Researcher: The target is an archaeal transcriptional repressor PaaX-like N-terminal domain-containing protein: MKHAVEHNQLKIRILKLLGSGDEDSDRVRELLREVDGLNLSQRAVEMALLRYWRQGLLKRERKGRRFRYVLTARGSARRDWLESQAP

The starting antibody Fv, numbered sequentially along each chain, is: VH: QVQLVQSGAEVKKPGASVKVSCKASGYNITDHSINWMRQAPGQGLEWMGWISGSSGYTTYADKFQGRVTFTLDTSISTAYMELSRLRSDDTAVYYCARSDMPPPPSGRTLGIWGQGTLVTVSS VL: DVVMTQSPLSLPVTLGQPASISCRSSQSLVGYFGKNVLHWYLQKPGQSPQLLIYLASKRASGVPDRFSGSGSGTDFTLKISRVEAEDVGVYYCMQNYNLALTFGQGTKLEIK

Predicted complex (target, then binder):
């Protein structure tokens, strides 16, 4: 139960970070560290973004050396739903 | 001990730019973010944004996007804030502050502040 | 952006009496780890702000125990059990829950 709640919290935070535009994994990692105090590895952030992309919550485009991720309509709806369930 | 020392007061004309320095001592500047705030005379604190010490990545408050630039020179442990196209309502004391992550890690605080830099913009 | 609303904005207090300052946010400040990402600062006359309380209720190093913070979600309170002359200044609440940090308007505490 506790781990599932933490997974949903991470999903909420990442989907909120992507709500205003596209970001690459370096930027997402930096913002999670600066805003939430989450010191996730680059690989952990990349795996989370890949997971949300596979779920249809994100789409991505290669720009230079990295993918940039942006919310899909489903991703925006999922973010809003998850926030409505948060305490 | 940990300290942030800012550059001295500035008087500018409308349309000019100002660059305020914030020199860190007592810690490695790459280990923390630097936030910038301002406070107009008789008014409250206003956040302008931050720069990551480790990556140099910046985040600017919407109000200042396009007018403010944060930079770091890690070789001299100094952060800079440059505000362009100055107006009289940019008259304020400008502060730098180091972000700290208290234990347990959850939300950053602004624990160490510079002494402030008065910038006066007058025609 | 998260709007932070303080009350009162002016707080005259007699030495030795208690003081209470309210801070309300436009949205919940419960962060990733279940903590309230709400902090209190004091700006004494002529000085830079200093951290008093972090995560709603924890005292910063060197802060006397007459200062306490409480609240959760959207409603927060800073209390001073017995006001001393050195407590004069402007008190700010601040949220660091979202990308943009926001401060309350400030509460000026004065000795009457």
């Amino acid at each position: 139960m506790k781990h599932a709640v933490e997974h949903n919290q991470l999903k909420i935070r990442i989907l909120k970070l992507l709500g205003s535009g596209d970001e690459d994994s370096d930027r997402v990692r930096e913002l999670l560290r600066e805003v939430d105090g989450l010191n996730l590895s680059q690989r952990a952030v990349e795996m989370a973004l890949l997971r949300y992309w596979r779920q249809g919550l994100l789409k991505r485009e290669r720009k230079g050396r990295r993918f940039r991720y942006v919310l899909t309509a489903r991703g925006s709806a999922r973010r809003d739903w998850l926030e409505s369930q948060a305490p | 001990q940990v300290q942030l020392v800012q550059s001295g007061a500035e008087v500018k004309k409308p349309g000019a730019s100002v660059k305020v320095s914030c020199k860190a001592s007592g810690y490695n500047i790459t280990d923390h973010s630097i936030n910038w705030m301002r406070q107009a005379p008789g008014q409250g604190l206003e956040w302008m944004g931050w720069i990551s010490g480790s990556s140099g990545y910046t985040t600017y408050a919407d109000k200042f996007q396009g007018r403010v630039t944060f930079t770091l020179d890690t070789s001299i442990s100094t952060a800079y804030m440059e505000l362009s196209r100055l107006r009289s309502d940019d008259t304020a004391v400008y502060y730098c502050a180091r972000s700290d992550m208290p234990p347990p890690p959850s939300g950053r605080t602004l624990g160490i502040w510079g002494q402030g830099t008065l910038v006066t913009v007058s025609s | 952006d998260v709007v932070m609303t303080q009350s009162p904005l002016s707080l005259p207090v007699t030495l030795g009496q208690p003081a209470s300052i309210s801070c309300r946010s436009s949205q919940s400040l419960v962060g990733y780890f279940g903590k309230n990402v709400l902090h209190w600062y004091l700006q004494k006359p002529g000085q830079s702000p200093q951290l008093l309380i972090y995560l709603a209720s924890k005292r910063a190093s060197g802060v006397p125990d007459r200062f306490s913070g409480s609240g959760s979600g959207t409603d927060f309170t800073l209390k001073i059990s017995r006001v001393e002359a050195e407590d004069v200044g402007v008190y700010y609440c601040m949220q660091n829950y979202n990308l943009a940090l926001t401060f309350g308007q400030g509460t000026k505490l004065e000795i009457k």

Modeller: All structures and effects here are predicted rather than measured, so real binding may differ.

Researcher: What does heavy-chain S52H + light-chain Y32V + light-chain N98V do in the first round?

Modeller: The predicted effect is negative. In the starting design, heavy-chain Ser52 hydrogen-bonds to target Glu30 and Arg33, and light-chain Asn98 to target Lys16. Light-chain Tyr32 rests against target Gln9, Leu10 and Leu38 and bonds to the backbone of Glu6. The variant has no reliable placement, so its contacts are unknown and no single substitution can be blamed. The start remains the baseline.

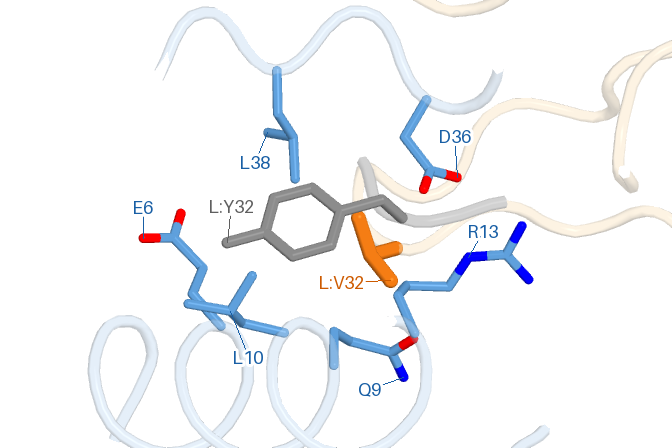
Light-chain Y32V laid onto the earlier design's pose, with the old side chain gray, the new one orange, and target Glu6, Gln9, Leu10, Arg13, Asp36 and Leu38 blue. Here and below, any dashes link polar atoms that lie close in one sampled model; the discussion ignores those that don't recur across predictions.

Researcher: What about light-chain Y32F alone?

Modeller: It is predicted to impair binding. Phenylalanine keeps the ring at this CDR-L1 position but lacks the hydroxyl, the likely partner of the target's Glu6 backbone. Losing that bond may be the cost, though the new complex is too uncertain to confirm it.

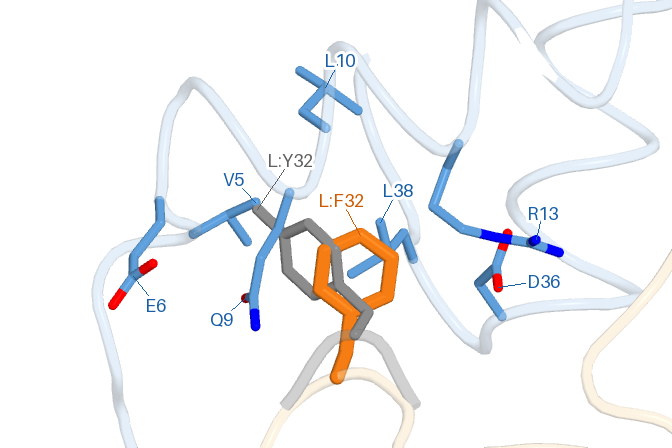
Light-chain Y32F among target Val5, Glu6, Gln9, Leu10 and Leu38.

Researcher: And light-chain Y32L + F33T + L99K?

Modeller: That variant is less likely to bind, by the model. It removes the light-chain rings that meet target Leu38 and puts a charge in place of light-chain Leu99, which lies against target Leu17 and Leu31. No dependable pose emerges. Poorer cover for these hydrophobic residues is a plausible cause, but the substitutions cannot be separated.

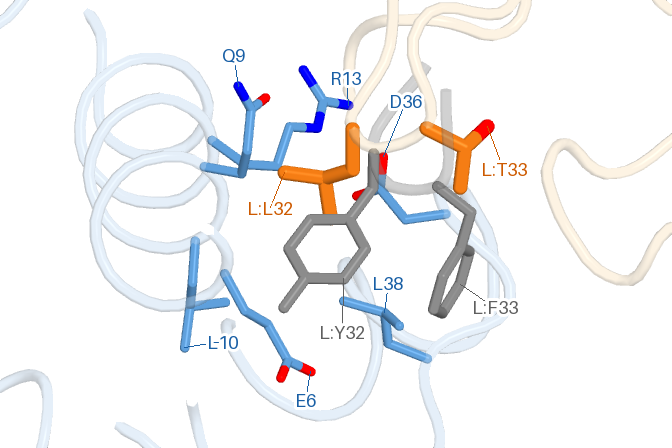
Light-chain Y32L + F33T with target Gln9, Leu10, Asp36 and Leu38.

Researcher: How does light-chain G31A fare?

Modeller: It is predicted to be damaging. Light-chain Gly31 only grazes target Gln9, and the alanine variant cannot be placed with confidence, so contacts offer no explanation. Glycine may permit a backbone shape in CDR-L1 that other residues resist.

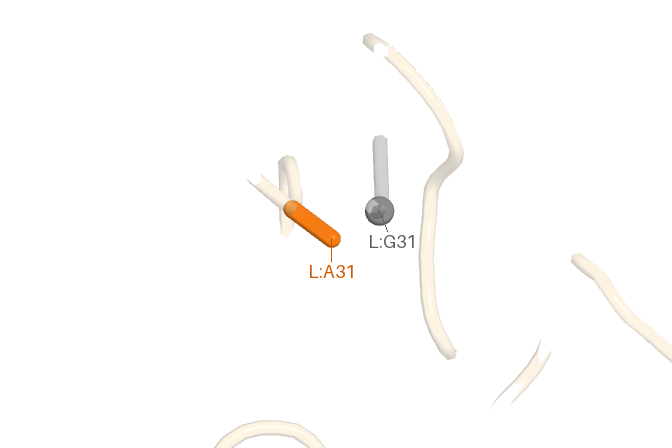
Light-chain G31A, with no target residue near enough to draw.

Researcher: What happens with light-chain Y32S?

Modeller: The predicted effect is negative. Serine offers a hydroxyl, but on a side chain probably too short to span target Gln9, Leu10 and Leu38 as tyrosine does. That is an inference from the old contacts, since the new arrangement is unresolved.

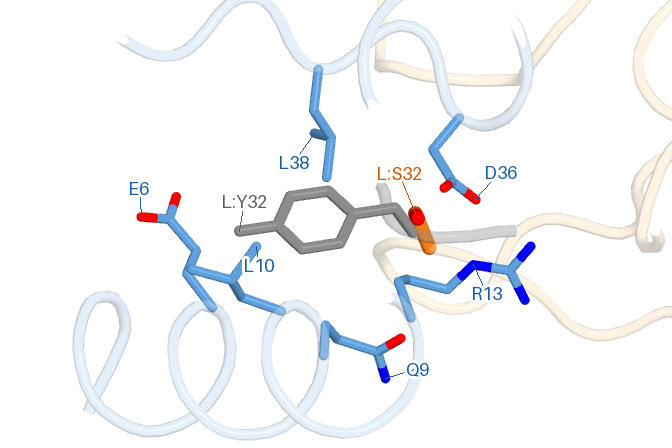
Light-chain Y32S beside target Glu6, Gln9, Leu10 and Leu38.

Researcher: What does heavy-chain S55K do?

Modeller: It is predicted to improve binding and becomes the baseline. The serine, in CDR-H2, hardly reaches target Glu30, whereas the longer, positively charged lysine forms a salt bridge with target Asp26. Heavy-chain Tyr57 also gains a hydrogen bond to that aspartate, and heavy-chain Ser54 switches from target Arg33 to Glu30. Light-chain Tyr97 loses a bond to target Arg13, but the better match to the acidic patch seems to outweigh this.

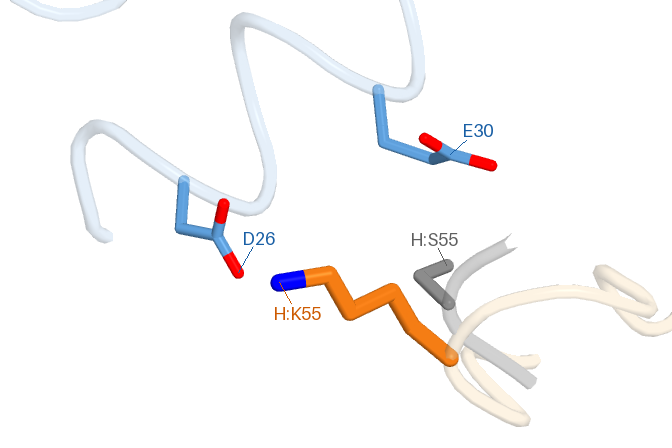
Heavy-chain S55K with target Asp26 and Glu30.

Researcher: And heavy-chain Y57I + S106T on that baseline?

Modeller: The pair is predicted to impair binding. Heavy-chain Tyr57 bonds to target Asp26 and lies along Arg27 and Glu30, while heavy-chain Ser106 merely brushes target Asp36. Isoleucine has neither ring nor hydroxyl, making it the likelier cause, but it is not tested alone and the variant has no trustworthy pose.

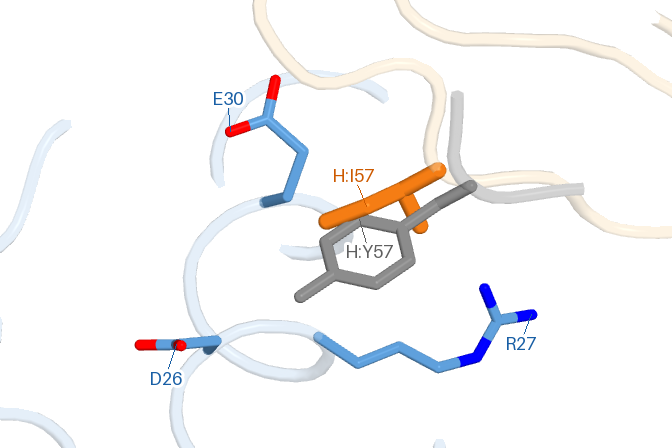
Heavy-chain Y57I beside target Asp26, Arg27 and Glu30.

Researcher: What about heavy-chain W50Y + Y57E?

Modeller: The predicted effect is strongly negative. Heavy-chain Trp50 sits against target Leu31 and Glu34, which a smaller ring may cover less well. Glutamate at heavy-chain position 57 would also bring negative charge toward target Asp26 and Glu30. Either could matter, and the complex is too poorly defined to tell.

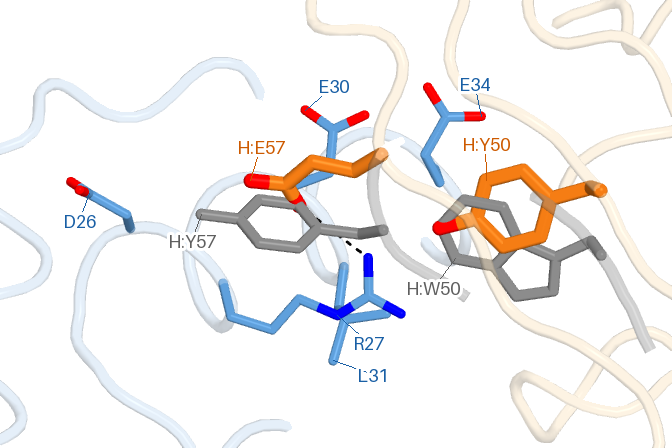
Heavy-chain W50Y + Y57E with target Asp26, Arg27, Glu30, Leu31 and Glu34.

Researcher: How does heavy-chain S106A fare?

Modeller: It is predicted to be advantageous and is carried forward. The contacts do not show why. Alanine, like serine, only skims target Asp36, and heavy-chain Arg108 actually loses its packing against target Glu34. An effect on the shape of CDR-H3 is possible.

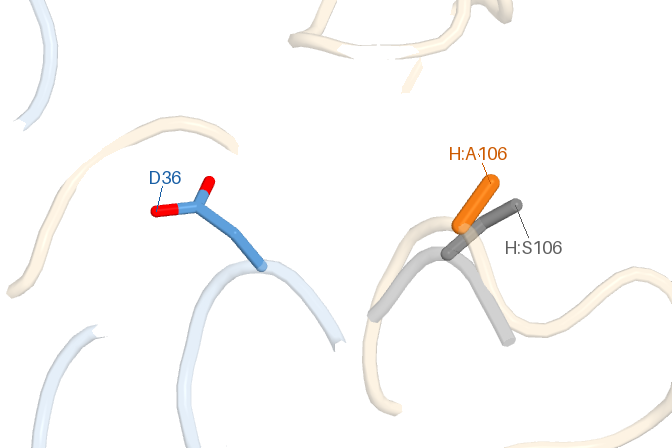
Heavy-chain S106A near target Asp36.

Researcher: What comes of light-chain G31S?

Modeller: The design is less likely to bind, by the model. Serine has the same marginal contact with target Gln9 as glycine. Elsewhere, light-chain Gln27 gains a hydrogen bond to target Lys16 and light-chain Tyr97 loses one to target Glu83, suggesting an indirect effect on how the loops sit.

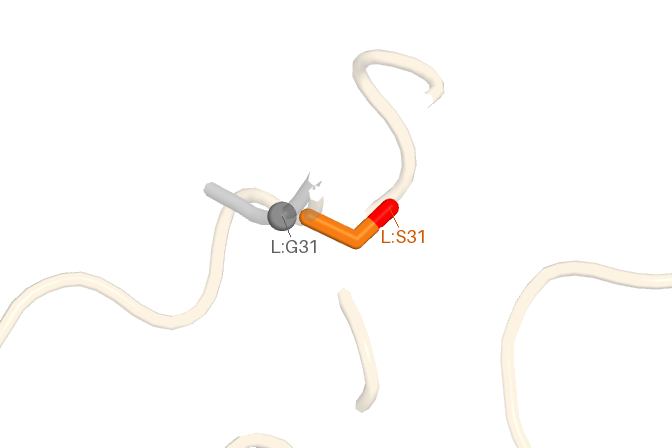
Light-chain G31S, with no target residue within drawing range.

Researcher: And heavy-chain S54K?

Modeller: It is predicted to be tolerated, with no clear change, so the baseline keeps serine. The hydrogen bond to target Glu30 disappears and the new lysine finds no lasting partner, while heavy-chain Lys55 settles against target Asp26. Extra positive charge near an acidic patch is apparently not enough by itself.

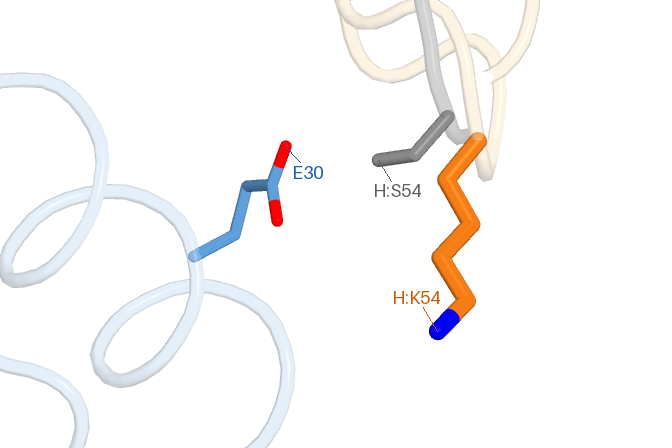
Heavy-chain S54K near target Glu30.

Researcher: What does light-chain Y32H do?

Modeller: It is predicted to be damaging. In this baseline the tyrosine contacts target Glu6, Gln9, Leu10 and Leu38. Histidine keeps target Leu38 and bonds to the backbone of Asp36, but leaves the others. Light-chain Tyr97 also loses contact with target Lys16 and its bond to Glu83. The smaller, more polar ring seems unable to bridge both sides of this site.

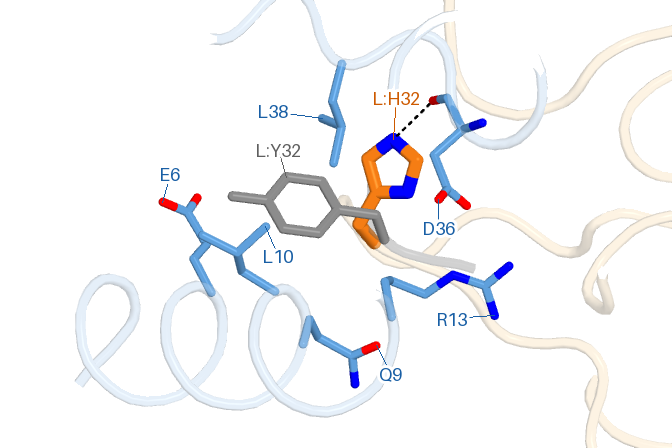
Light-chain Y32H among target Glu6, Gln9, Leu10, Asp36 and Leu38.

Researcher: How does light-chain G31A behave on the current baseline?

Modeller: Again the predicted effect is negative. Alanine makes no stable contact where glycine grazes target Gln9. Heavy-chain Pro105 gains contact with target Gly37, while light-chain Tyr97 loses its bond to target Glu83. This fits the idea that glycine serves the loop's shape.

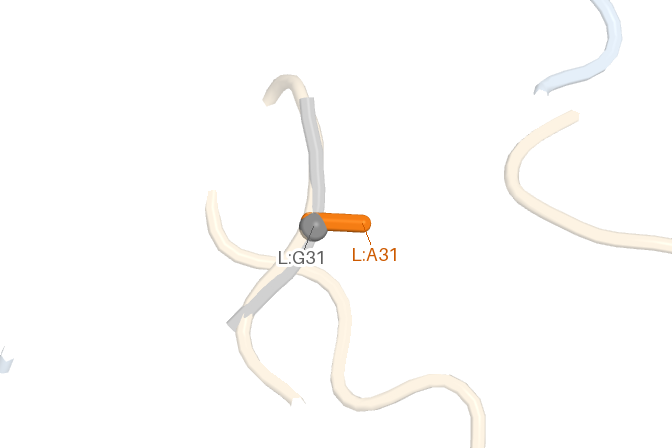
Light-chain G31A, with no target residue close enough to appear.

Researcher: What about heavy-chain Y57F + light-chain Q27S + light-chain V30L?

Modeller: This variant is far less likely to bind, by the model. Phenylalanine lies against target Asp26, Arg27 and Glu30 but cannot make tyrosine's hydrogen bond to Asp26. Light-chain Ser27 gives up glutamine's faint contacts with target Lys16 and Glu83, and light-chain Tyr97 loses its bond to the latter. Light-chain Leu30 meets target Pro87 more fully than valine does, and heavy-chain Arg108 gains contacts with target Glu34, without making up the difference. The missing hydroxyl is a suspect, though this round does not isolate it.

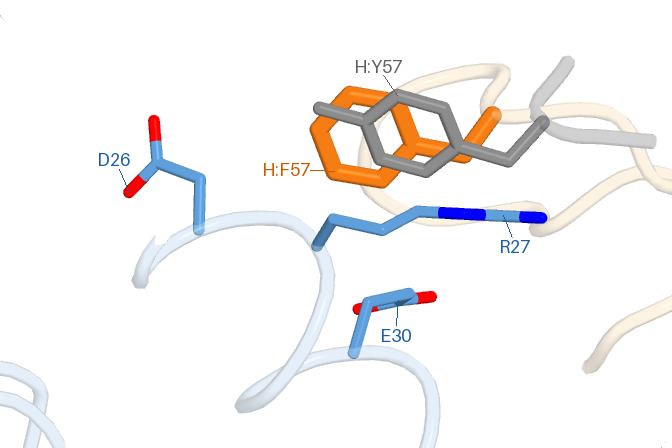
Heavy-chain Y57F with target Asp26, Arg27 and Glu30.

Researcher: And light-chain Y32F + K58N + N96G?

Modeller: Together they are predicted to improve binding, and all enter the baseline. Light-chain Phe32 keeps target Gln9, Leu10 and Leu38, exchanging Glu6 for Val5 and Asp36. Before and after, light-chain position 58 has no firm contact and position 96 only brushes target Val35. Heavy-chain Ser99 gains a hydrogen bond to target Glu34, and heavy-chain Met101 and Arg108 gain packing against target Asp36 and Glu34, respectively.

Since Y32F alone is unfavorable in the starting design, the benefit may come from its companions or the changed background. The bond from light-chain Tyr97 to target Glu83 is lost here too, so that loss need not decide an outcome.

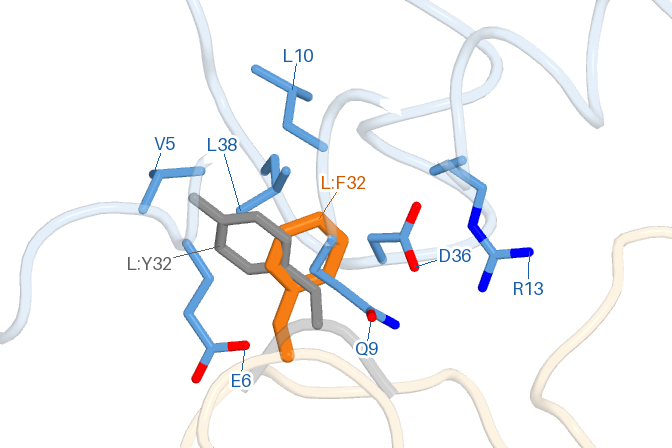
Light-chain Y32F among target Val5, Gln9, Leu10, Asp36 and Leu38.

Researcher: What happens with heavy-chain S52Y + light-chain F32Y?

Modeller: The combination is predicted to be severely damaging. Where serine scarcely meets target Glu30, heavy-chain Tyr52 bonds to it and presses against target Arg33 and Glu34. Light-chain Tyr32 bonds to the target's Glu6 backbone but leaves Val5 and Asp36. Hydrogen bonds vanish between heavy-chain Ser54 and target Glu30, light-chain Ser28 and target Pro87, and light-chain Val30 and target Gln9. The bulk at heavy-chain position 52 may shift the whole fit, buying local contacts at the expense of others.

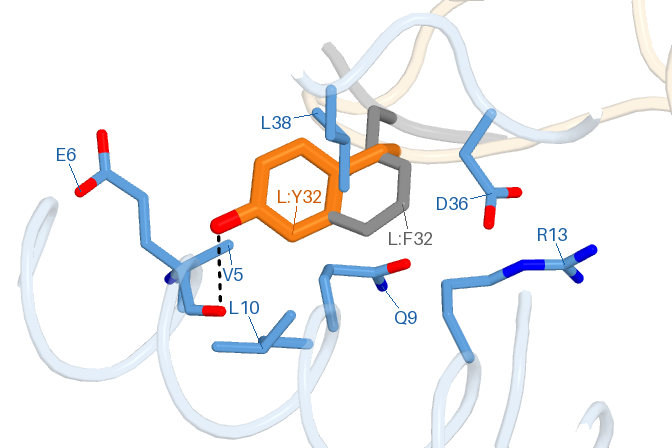
Light-chain F32Y with target Val5, Glu6, Gln9, Leu10 and Leu38.

Researcher: What about light-chain S28G + F32Y?

Modeller: The predicted effect is positive, and this becomes the baseline. Light-chain Gly28 gives up serine's bond to the backbone of target Pro87. Light-chain Tyr32 keeps target Gln9, Leu10, Asp36 and Leu38, trading Val5 for Arg13. Heavy-chain Trp50 gains a hydrogen bond to target Glu34, as does light-chain Tyr97 to target Arg13. Glycine may let CDR-L1 settle differently, although neither substitution earns the credit alone. Because F32Y also appears in the previous round, heavy-chain S52Y looks the likelier problem there.

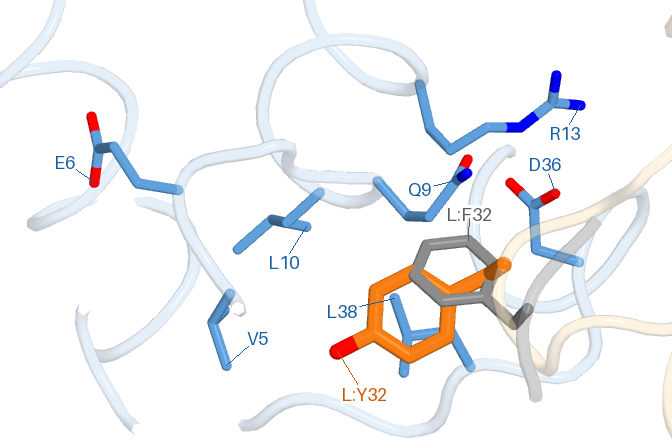
Light-chain F32Y with target Gln9, Leu10, Arg13, Asp36 and Leu38.

Researcher: How does light-chain G31Y fare?

Modeller: It is predicted to impair binding sharply. Unlike glycine, tyrosine reaches target Arg13 and Asp36, hydrogen-bonding to the latter. However, target Glu34 loses its hydrogen bonds from heavy-chain Trp50 and Ser99 and its salt bridge with heavy-chain Arg108. The large side chain probably displaces the antibody enough to break that network.

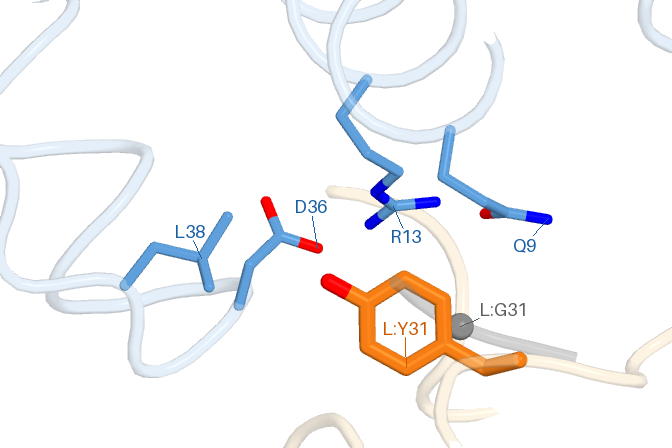
Light-chain G31Y beside target Gln9, Arg13, Asp36 and Leu38.

Researcher: Which design is best overall?

Modeller: The one carrying heavy-chain S55K + S106A and light-chain S28G + K58N + N96G, with light-chain position 32 back at tyrosine. By the model, it is far more likely to bind than the start, with moderate confidence in its interface. Its sequence is: VH: QVQLVQSGAEVKKPGASVKVSCKASGYNITDHSINWMRQAPGQGLEWMGWISGSKGYTTYADKFQGRVTFTLDTSISTAYMELSRLRSDDTAVYYCARSDMPPPPAGRTLGIWGQGTLVTVSS VL: DVVMTQSPLSLPVTLGQPASISCRSSQGLVGYFGKNVLHWYLQKPGQSPQLLIYLASNRASGVPDRFSGSGSGTDFTLKISRVEAEDVGVYYCMQGYNLALTFGQGTKLEIK

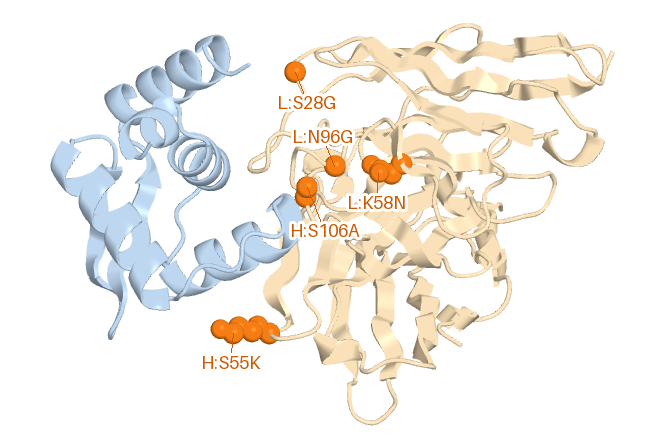
The whole final complex, with the target pale blue, the binder pale orange and side chains that differ from the start as orange spheres.

Researcher: What does this target want from a binder?

Modeller: The predictions favor hydrogen-bond donors and well-placed positive charges along the target's acidic helix. Heavy-chain Lys55 and Tyr57 engage target Asp26, heavy-chain Ser54 meets target Glu30, and heavy-chain Ser33, Trp50, Ser99 and Arg108 surround target Glu34. Heavy-chain Thr58 and Thr59 bond to target Arg27.

They also favor a large aromatic ring at light-chain position 32, spanning target Gln9, Leu10 and Leu38, with light-chain Tyr97 linking target Arg13 and Glu83. Nonpolar cover comes from light-chain Phe33 on target Leu38, light-chain Leu99 on target Leu31 and Val35, and heavy-chain Met101 on target Val35 through Gly37. At the edges, they prefer glycine at light-chain position 31 and alanine at heavy-chain position 106.

They disfavor replacing light-chain Gly31 or putting serine or histidine at light-chain position 32. Less certainly, since the evidence comes from combined substitutions, they disfavor bulk at heavy-chain position 52 and the loss of heavy-chain Tyr57 or Trp50. Added contacts appear to be a poor bargain when they disturb the bonds around target Glu30 and Glu34.